# Substitutions in a nanobody against a TusA-family sulfurtransferase

## The target and its site

The target was a sulfurtransferase TusA family protein from Chloroflexota, possibly a single domain of the full sequence. Proteins of this family are small carriers of sulfur.

Target sequence: MNNSQSAITLDMRGEICPTPLIKAMEAMKGAEKGQSIDMITDFLPAILTVSNAALKEGWNINVELIAEKEWIVRLIPVANKT

The binder was a nanobody, a single antibody domain that contacts its target mainly through three loops, CDR1 to CDR3. Residues are numbered sequentially along each chain.

Starting nanobody: QVQLQESGGGLVQAGGSLRLSCAASGTIYGIIVSGWYRQAPGKEREFVATIASDGSTNYADSVKGRFTISRDNAKNTVYLQMNSLKPEDTAVYYCAVMALLGAGSRRYEVYWGQGTQVTVSS

A model of the two together, with the target as the first chain:
């Protein structure tokens, strides 16, 4: 990605359902063209729930362990695609 | 990569029990969390239960005390024991796993099964 746009960061550590899903959906709706979203979470069910919603909305997902029991869920818009 | 197959669904009377199984196959480097989700007609898919690699579990409030998630790591299979079933438990049940993309990787991917129907008659 060669644009200078920063990802939207959602710090969801300490949050449980439904908050991570609600915030991720809001962020996907409000994201600018090509803007990715980084959700930080320590609640594994949220990763699965948000991943399902993001795929349905046309986003790619990657998940990475960034610290002990902390994950970043990256929502990546599909190839600037429609 | 990873394919998931649910089984064990069916028709059961209210108050009855079912045990769902979800077998993972393919190239599996490690599963960090497995879970069950369900979708009733006309509703969004909702969280039911998860089990993490460290053995910790999480349940939706609507199923606590009635459903138990477990796993057999040797078979890469996760189970959902559903007791005291109610008509409102009627749904397609989906399993999901988050699995390591490769040896030594810090990256994971989420895989979903095709679903198994559970119908609870009153």
């Amino acid at each position: 990605m060669n644009n200078s746009q920063s990802a939207i960061t959602l710090d969801m550590r300490g949050e449980i359902c439904p908050t991570p899903l609600i915030k991720a959906m809001e962020a996907m709706k409000g994201a600018e063209k090509g803007q990715s979203i980084d959700m930080i979470t320590d609640f594994l069910p949220a990763i699965l729930t948000v991943s399902n919603a993001a795929l349905k909305e046309g986003w790619n997902i990657n998940v990475e362990l960034i610290a002990e029991k902390e994950w970043i869920v990256r929502l990546i818009p599909v190839a600037n695609k429609t | 990569q990873v394919q998931l197959q649910e089984s064990g669904g069916g028709l059961v009377q209210a108050g009855g029990s079912l045990r769902l199984s979800c077998a993972a196959s393919g190239t599996i480097y490690g599963i960090i969390v497995s879970g069950w989700y369900r979708q009733a007609p006309g509703k969004e898919r909702e969280f039911v239960a998860t089990i993490a690699s460290d053995g910790s579990t999480n349940y939706a409030d609507s199923v606590k005390g009635r459903f138990t998630i477990s796993r057999d790591n040797a078979k890469n299979t996760v189970y959902l024991q559903m007791n005291s079933l109610k008509p409102e438990d009627t749904a397609v049940y989906y399993c999901a796993v988050m699995a390591l993309l490769g040896a030594g990787s810090r990256r994971y991917e989420v895989y979903w099964g095709q679903g198994t129907q559970v119908t609870v008659s009153s």

The site combined a target helix, running from L44 to K56, with neighbouring strands that included I61 to I66 and W71. Target residues L44, P45, I47, L48 and W71 offered hydrophobic surface, N52, K56 and E64 offered polar or charged groups, and the strand around V63 and L65 offered backbone for pairing. In the starting model, CDR1 and CDR2 lay largely over the helix, while CDR3 paired with the strand.

All structures and outcomes described here were computed, none measured: each mutant was judged on its modelled complex and the interface scores derived from it.

## I32T + A52L

The first mutant changed CDR1 and CDR2 together. Binder I32 packed against target W71, and binder A52 only brushed target L44. The mutant ranked about level with the working design, which was kept. T32 lost W71 and merely grazed L44, whereas L52 packed against L44; elsewhere, binder N58 lost P45 and M98 lost V63. The added hydrophobic contact from leucine may have offset the losses, but the pair cannot be separated.

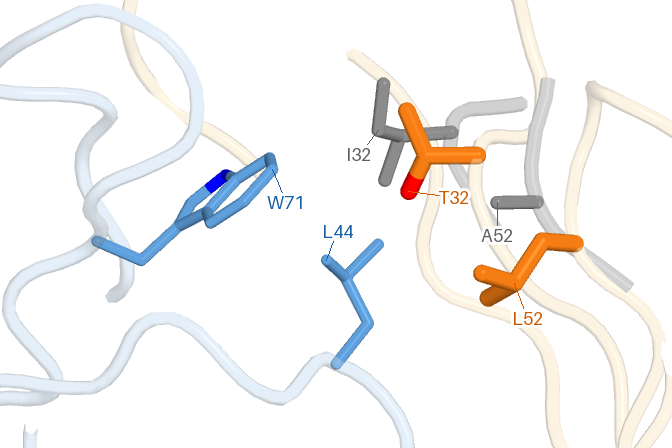
Close-up of I32T and A52L with target residues L44 and W71; old side chains are gray, new ones orange and target residues blue. Dashes in these pictures mark polar contacts in a single prediction; some don't hold up in repeat predictions, and the text doesn't count them.

## A52P + Y108K

The next mutant again altered A52, which grazed L44, along with Y108 in CDR3. The backbone of Y108 paired with that of target V63, and its side chain packed against the same valine. Computed binding went down sharply, and the working design stood. The model gave no trustworthy placement for either new residue, so new contacts cannot be described. A charged lysine is a poor match for V63, which may have contributed, as may the proline.

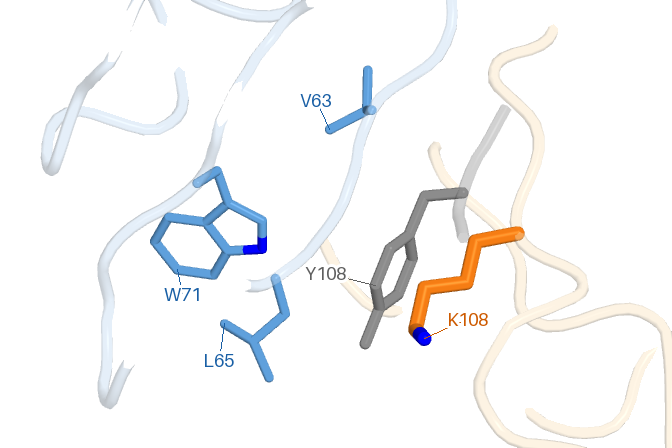
Close-up of Y108K, laid onto the earlier design's pose, with target residues V63, L65 and W71.

## I32D + Y108I

Here I32, packed against W71, became aspartate, and Y108, paired with and packed against V63, became isoleucine. This mutant was a far poorer predicted binder and was not carried forward. Its placement was again too uncertain to read contacts from. Aspartate would put a negative charge where a hydrophobic side chain had met W71, a plausible cost, though the loss of the aromatic ring at 108 could also have mattered.

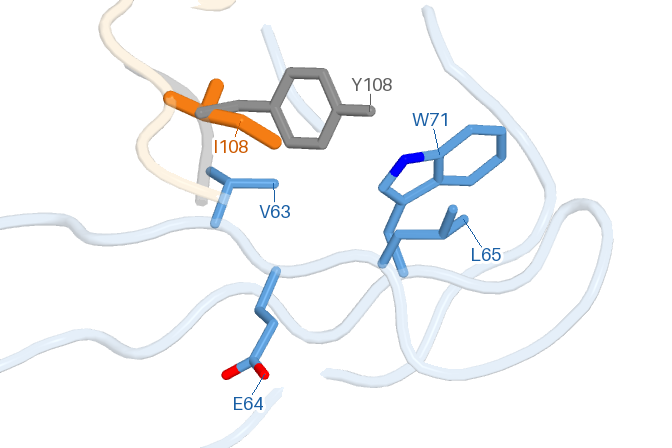
Close-up of Y108I, laid onto the earlier design's pose, with target residues V63, E64, L65 and W71.

## A52G

A single substitution in CDR2 trimmed A52, still in slight contact with L44, to glycine. The mutant outperformed its parent in silico and became the working design. G52 itself still only skimmed L44, but the whole pose shifted. Binder V33 gained I47, F47 gained F43 and T50 gained L44, while the E44 salt bridge with K56, the R45 hydrogen bond to N52 and the M98 contact with W71 disappeared. The smaller residue may have allowed this new fit; its own contacts do not explain the gain.

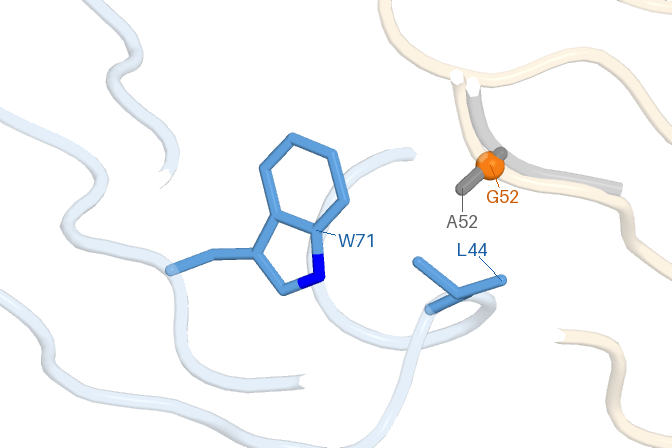
Close-up of A52G, with the old binder laid onto the new pose, and target residues L44 and W71.

## T50F + D54I

Two further CDR2 residues changed next. In the shifted pose, T50 packed against L44 and P45, and D54 against L65 and W71. The double mutant ranked far worse, leaving the working design as it was. Neither new side chain could be placed with confidence. Phenylalanine is much larger than threonine and may not have fitted beside the helix, but the loss of charge at 54 is an equally open explanation.

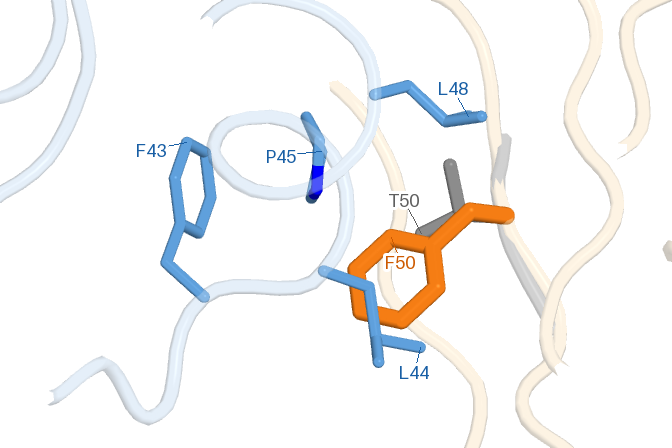
Close-up of T50F, laid onto the earlier design's pose, with target residues F43, L44, P45 and L48.

## N58D + Y108F

N58, in CDR2, packed against target F43 and P45, and its side chain hydrogen-bonded to the backbone of L44. Y108 now paired through its backbone with I61 and packed against I61, N62 and V63. With aspartate and phenylalanine in their places, computed binding fell by a large margin, and the mutant was dropped. D58 kept only F43. F108 paired with V63 and packed against V63 and L65 as the pose shifted. R106 gained a salt bridge with E64 and V110 gained L48, but the contacts of V33 with I47, F47 with F43 and T50 with L44 were lost. A negative charge suits the hydrophobic F43 and P45 poorly, which may be part of the reason.

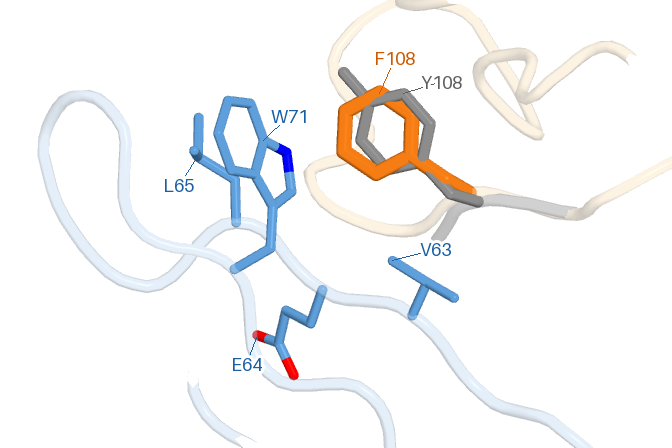
Close-up of Y108F, with the old binder laid onto the new pose, and target residues V63, E64, L65 and W71.

## D54N + Y108L

D54 packed against L65 and W71; Y108 paired with I61 and packed against I61, N62 and V63. Replacing them with asparagine and leucine gave a poorer predicted binder, though the drop was not among the largest, and the working design was retained. N54 kept both contacts of its predecessor. L108 still packed against the same three residues but no longer paired with I61, and M98 lost S51. The missing backbone pairing is a plausible cause, although the charge removed at 54 cannot be excluded.

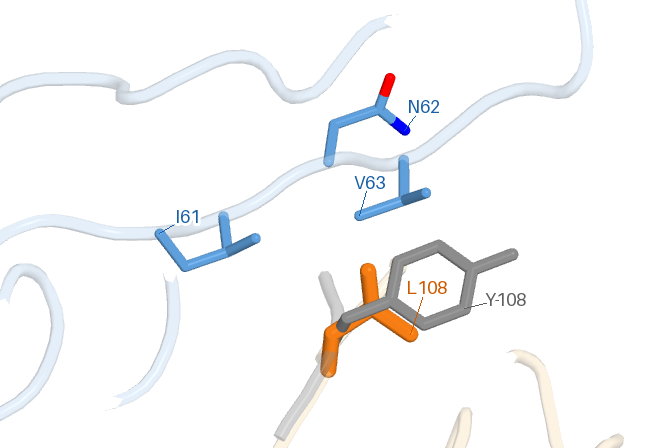
Close-up of Y108L with target residues I61, N62 and V63.

## I51V + N58S

Both substitutions fell in CDR2. I51 made only slight contact with L44, while N58 packed against F43 and P45 and hydrogen-bonded to the backbone of L44. The mutant ranked far below the working design, which remained in place. V51 had no lasting contact with the target, S58 retained only a light touch on P45, and V110 lost L55 as the pose moved. Serine's small side chain offers less surface to F43 and P45, a likely contribution, but the valine was not tested separately.

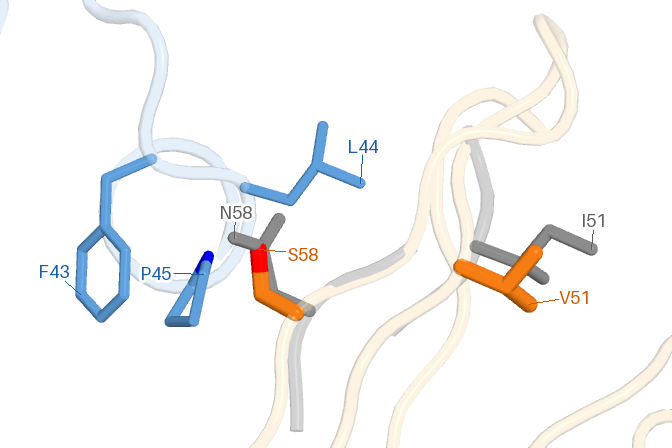
Close-up of N58S and I51V with target residues F43, L44 and P45.

## N58F + M98A

N58, with the same contacts as before, was replaced by phenylalanine, and M98 in CDR3, packed against I47, S51, I61 and V63, by alanine. Computed binding went up, and both substitutions were carried forward. F58 still packed against F43 and P45 but lost the hydrogen bond to L44, and A98 only grazed I47 and L48. The pose shifted: Y37 gained a hydrogen bond to the backbone of T49, E44 formed a salt bridge with K56, and R106 paired through its backbone with L65. V33 lost I47, and F47 lost F43 and P45. An aromatic ring suits the hydrophobic F43 and P45, which may have helped; the share owed to alanine is unknown.

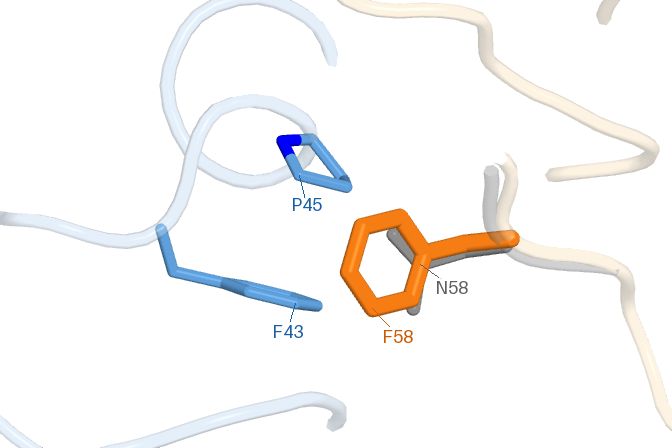
Close-up of N58F, with the old binder laid onto the new pose, and target residues F43 and P45.

## V33Y

One CDR1 residue changed in this mutant: V33, which packed against L44 and L48 on the target helix, became tyrosine. The result was a much poorer predicted binder, and valine was retained. No dependable pose emerged, so the fate of the tyrosine is unclear. Its greater size and polar hydroxyl may have been ill suited to a spot filled by a small hydrophobic side chain.

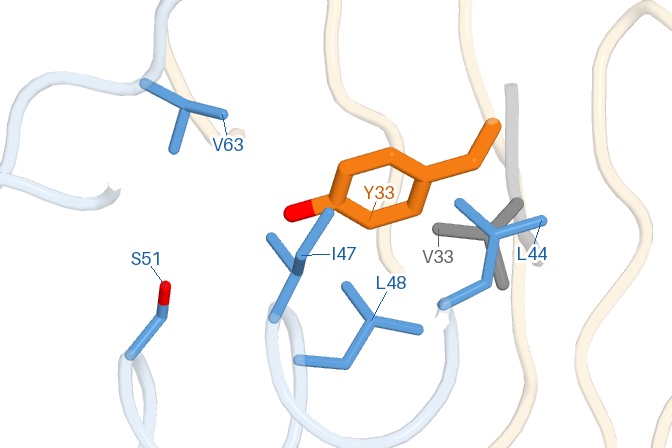
Close-up of V33Y with target residues L44, I47, L48, S51 and V63.

## V33Y + R107T

The same tyrosine, again in place of the V33 that met L44 and L48, was combined with threonine for R107, a CDR3 residue packed against target E64. The double mutant greatly underperformed the working design in silico and was set aside. Neither residue was reliably placed. Because V33Y alone had already brought a large drop, this result says little about R107T, even though threonine lacks the positive charge that suits E64.

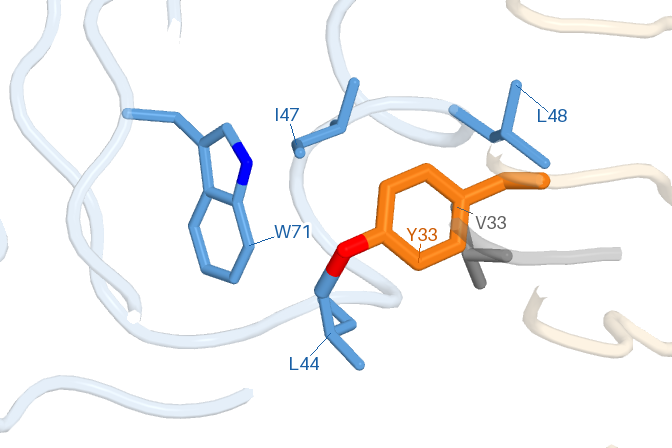
Close-up of V33Y with target residues L44, I47, L48 and W71.

## R106P

R106, in CDR3, paired through its backbone with L65, and its side chain also hydrogen-bonded to the backbone of that residue. Proline in its place ranked worse, a plain rather than a large loss, and arginine stayed. P106 kept the backbone pairing and packed against E64, but the side-chain hydrogen bond was gone. Proline's side chain has no polar group with which to replace it, the likeliest reason for the decline.

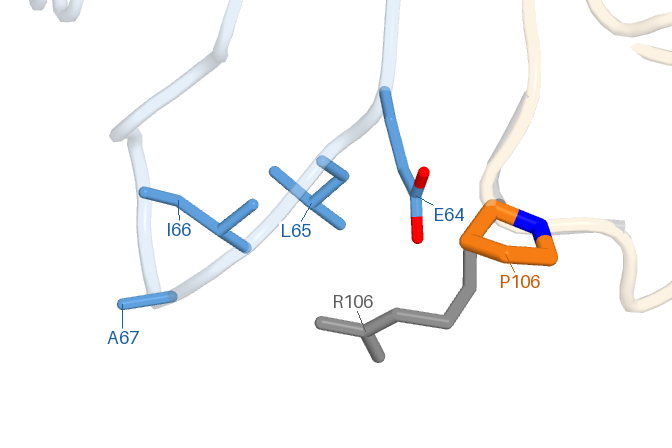
Close-up of R106P with target residues E64, L65, I66 and A67.

## A96V + Y108F

Both substitutions lay in CDR3. A96 packed against L48, while Y108, now paired with V63, packed against V63 and W71. This mutant was a better predicted binder and became the working design. V96 kept L48; F108 kept the pairing and packing with V63 but lost W71. Elsewhere, Y37 packed against N52, and R45 hydrogen-bonded to N52 through its backbone. Valine offers L48 more hydrophobic surface than alanine, a possible benefit. Y108F had fared badly beside N58D, so its effect cannot be judged apart from its partner and pose.

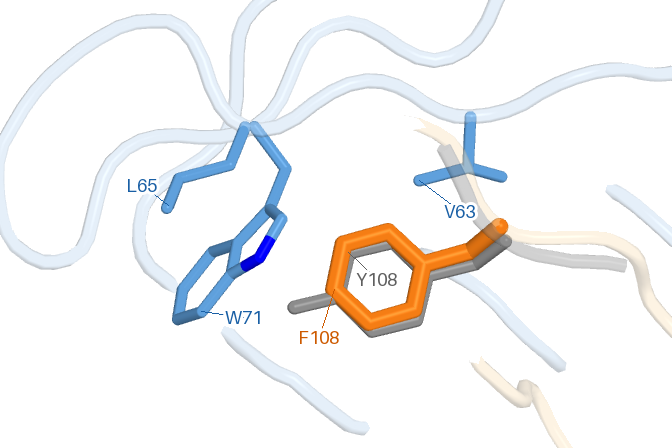
Close-up of Y108F with target residues V63, L65 and W71.

## S34I + F108V

S34, in CDR1, lightly touched L48, and the newly introduced F108 paired with and packed against V63. Isoleucine and valine at these positions lowered computed binding greatly, so neither was kept. I34 made the same light contact. V108 preserved the pairing and packed against V63 and E64. F47 gained T49, but I32 lost L44, and Y37 lost L48 and its hydrogen bond to T49. The loss of the aromatic ring at 108 may have weakened the fit, although isoleucine at 34 could equally have disturbed it.

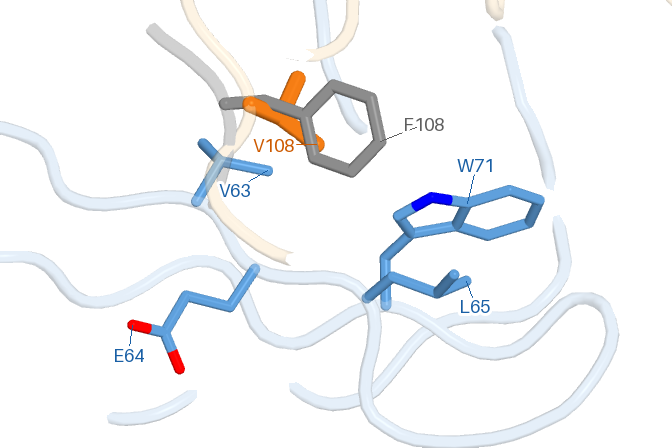
Close-up of F108V with target residues V63, E64, L65 and W71.

## I32M + T50L

I32 packed against L44 and W71, and T50 against P45. With methionine and leucine there, the mutant ranked far worse and the working design was unchanged. Yet the new side chains were well occupied: M32 packed against I47, V63 and W71, and L50 against L44, P45 and L48. These contacts do not explain the result. It shows only that extra hydrophobic contact at this site did not guarantee a better prediction.

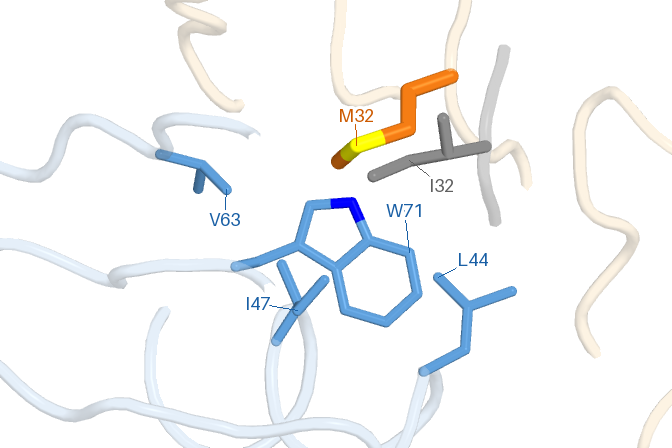
Close-up of I32M with target residues L44, I47, V63 and W71.

## S34T + R106W

S34 grazed L48. R106 packed against E64, paired with L65 through its backbone and hydrogen-bonded to the L65 backbone through its side chain. Threonine and tryptophan in their places made a far poorer predicted binder, which was rejected. The pose was too uncertain to assign new contacts. Tryptophan lacks arginine's positive charge, favourable near E64, and this may have counted against it; the effect of threonine remains unresolved.

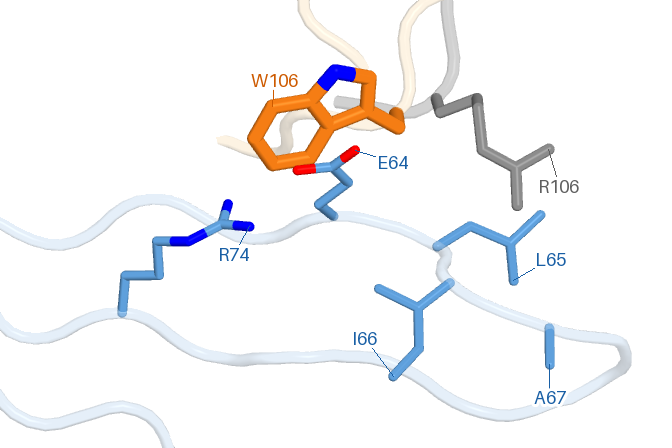
Close-up of R106W, laid onto the earlier design's pose, with target residues E64, L65, I66, A67 and R74.

## R107E + V110H

R107 packed against E64 and formed a salt bridge with it, though it also lay near the like-charged R74. V110, also in CDR3, packed against S51. Changing them to glutamate and histidine caused a large fall in computed binding, and the working design was kept. Neither new residue had a dependable position. Glutamate would replace attraction to E64 with repulsion, a plausible cause, but the more polar histidine at 110 may also have contributed.

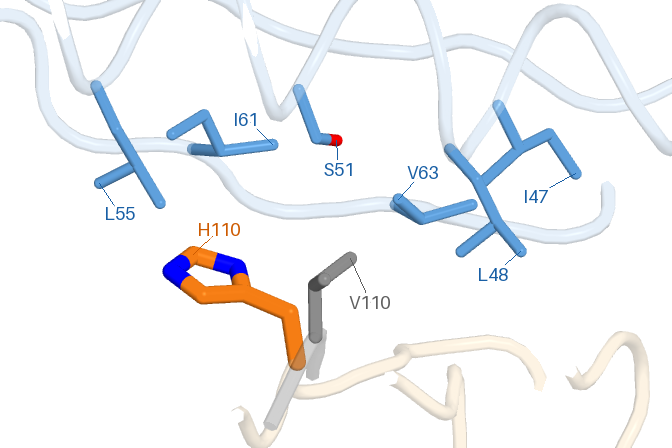
Close-up of V110H, laid onto the earlier design's pose, with target residues I47, L48, S51, L55, I61 and V63.

## The best design

The best design overall was the A96V + Y108F mutant, which also carried A52G, N58F and M98A. It ranked far better than the starting nanobody, and its interface was predicted with confidence. Whether it binds in reality is unknown.

Final sequence: QVQLQESGGGLVQAGGSLRLSCAASGTIYGIIVSGWYRQAPGKEREFVATIGSDGSTFYADSVKGRFTISRDNAKNTVYLQMNSLKPEDTAVYYCVVAALLGAGSRRFEVYWGQGTQVTVSS

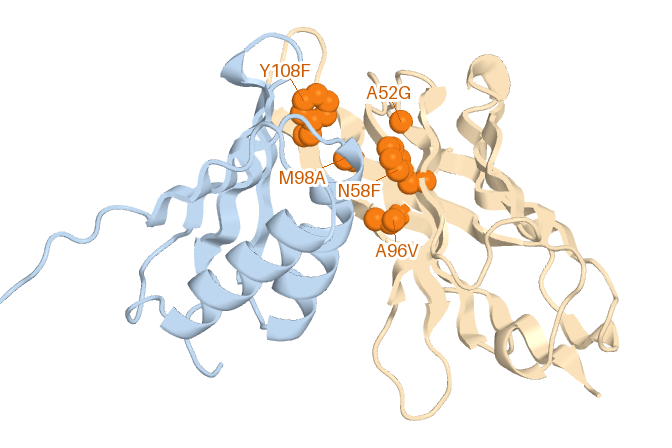
The whole final complex, with the target pale blue, the binder pale orange and the side chains that differ from the start as orange spheres.

## What this target wants from a binder

The predictions favor a binder that covers the target helix with compact hydrophobic side chains and pairs with the adjoining strand. At binder position 33, valine served L44 and L48, and tyrosine did badly both times. Isoleucine at 32 met L44 and W71; threonine was tolerated beside A52L, while aspartate and methionine appeared only in much poorer pairs. Glycine at 52 is the clearest gain, having been tested alone.

At 58, phenylalanine is favored against F43 and P45, though it arrived with M98A; aspartate and serine both featured in far poorer mutants. Valine at 96 suits L48, with its credit shared with Y108F. Position 108 seems to want an aromatic residue that pairs with the strand near V63. Lysine, isoleucine, leucine and valine all ranked worse there, but always with a partner, and phenylalanine itself failed beside N58D.

Arginine at 106 is supported by the proline result and, less directly, by tryptophan. Arginine at 107 complements E64, but no substitution tested it alone. Threonine at 50 and aspartate at 54 were also best left in place, for reasons the contacts leave open. In the framework, Y37, R45 and W112 met N52, and E44 met K56; these contacts were never tested by substitution.

The main things to avoid are negative charge facing F43, P45, W71 or E64, and bulk at position 33. Added contact alone is no safe guide, as I32M + T50L showed.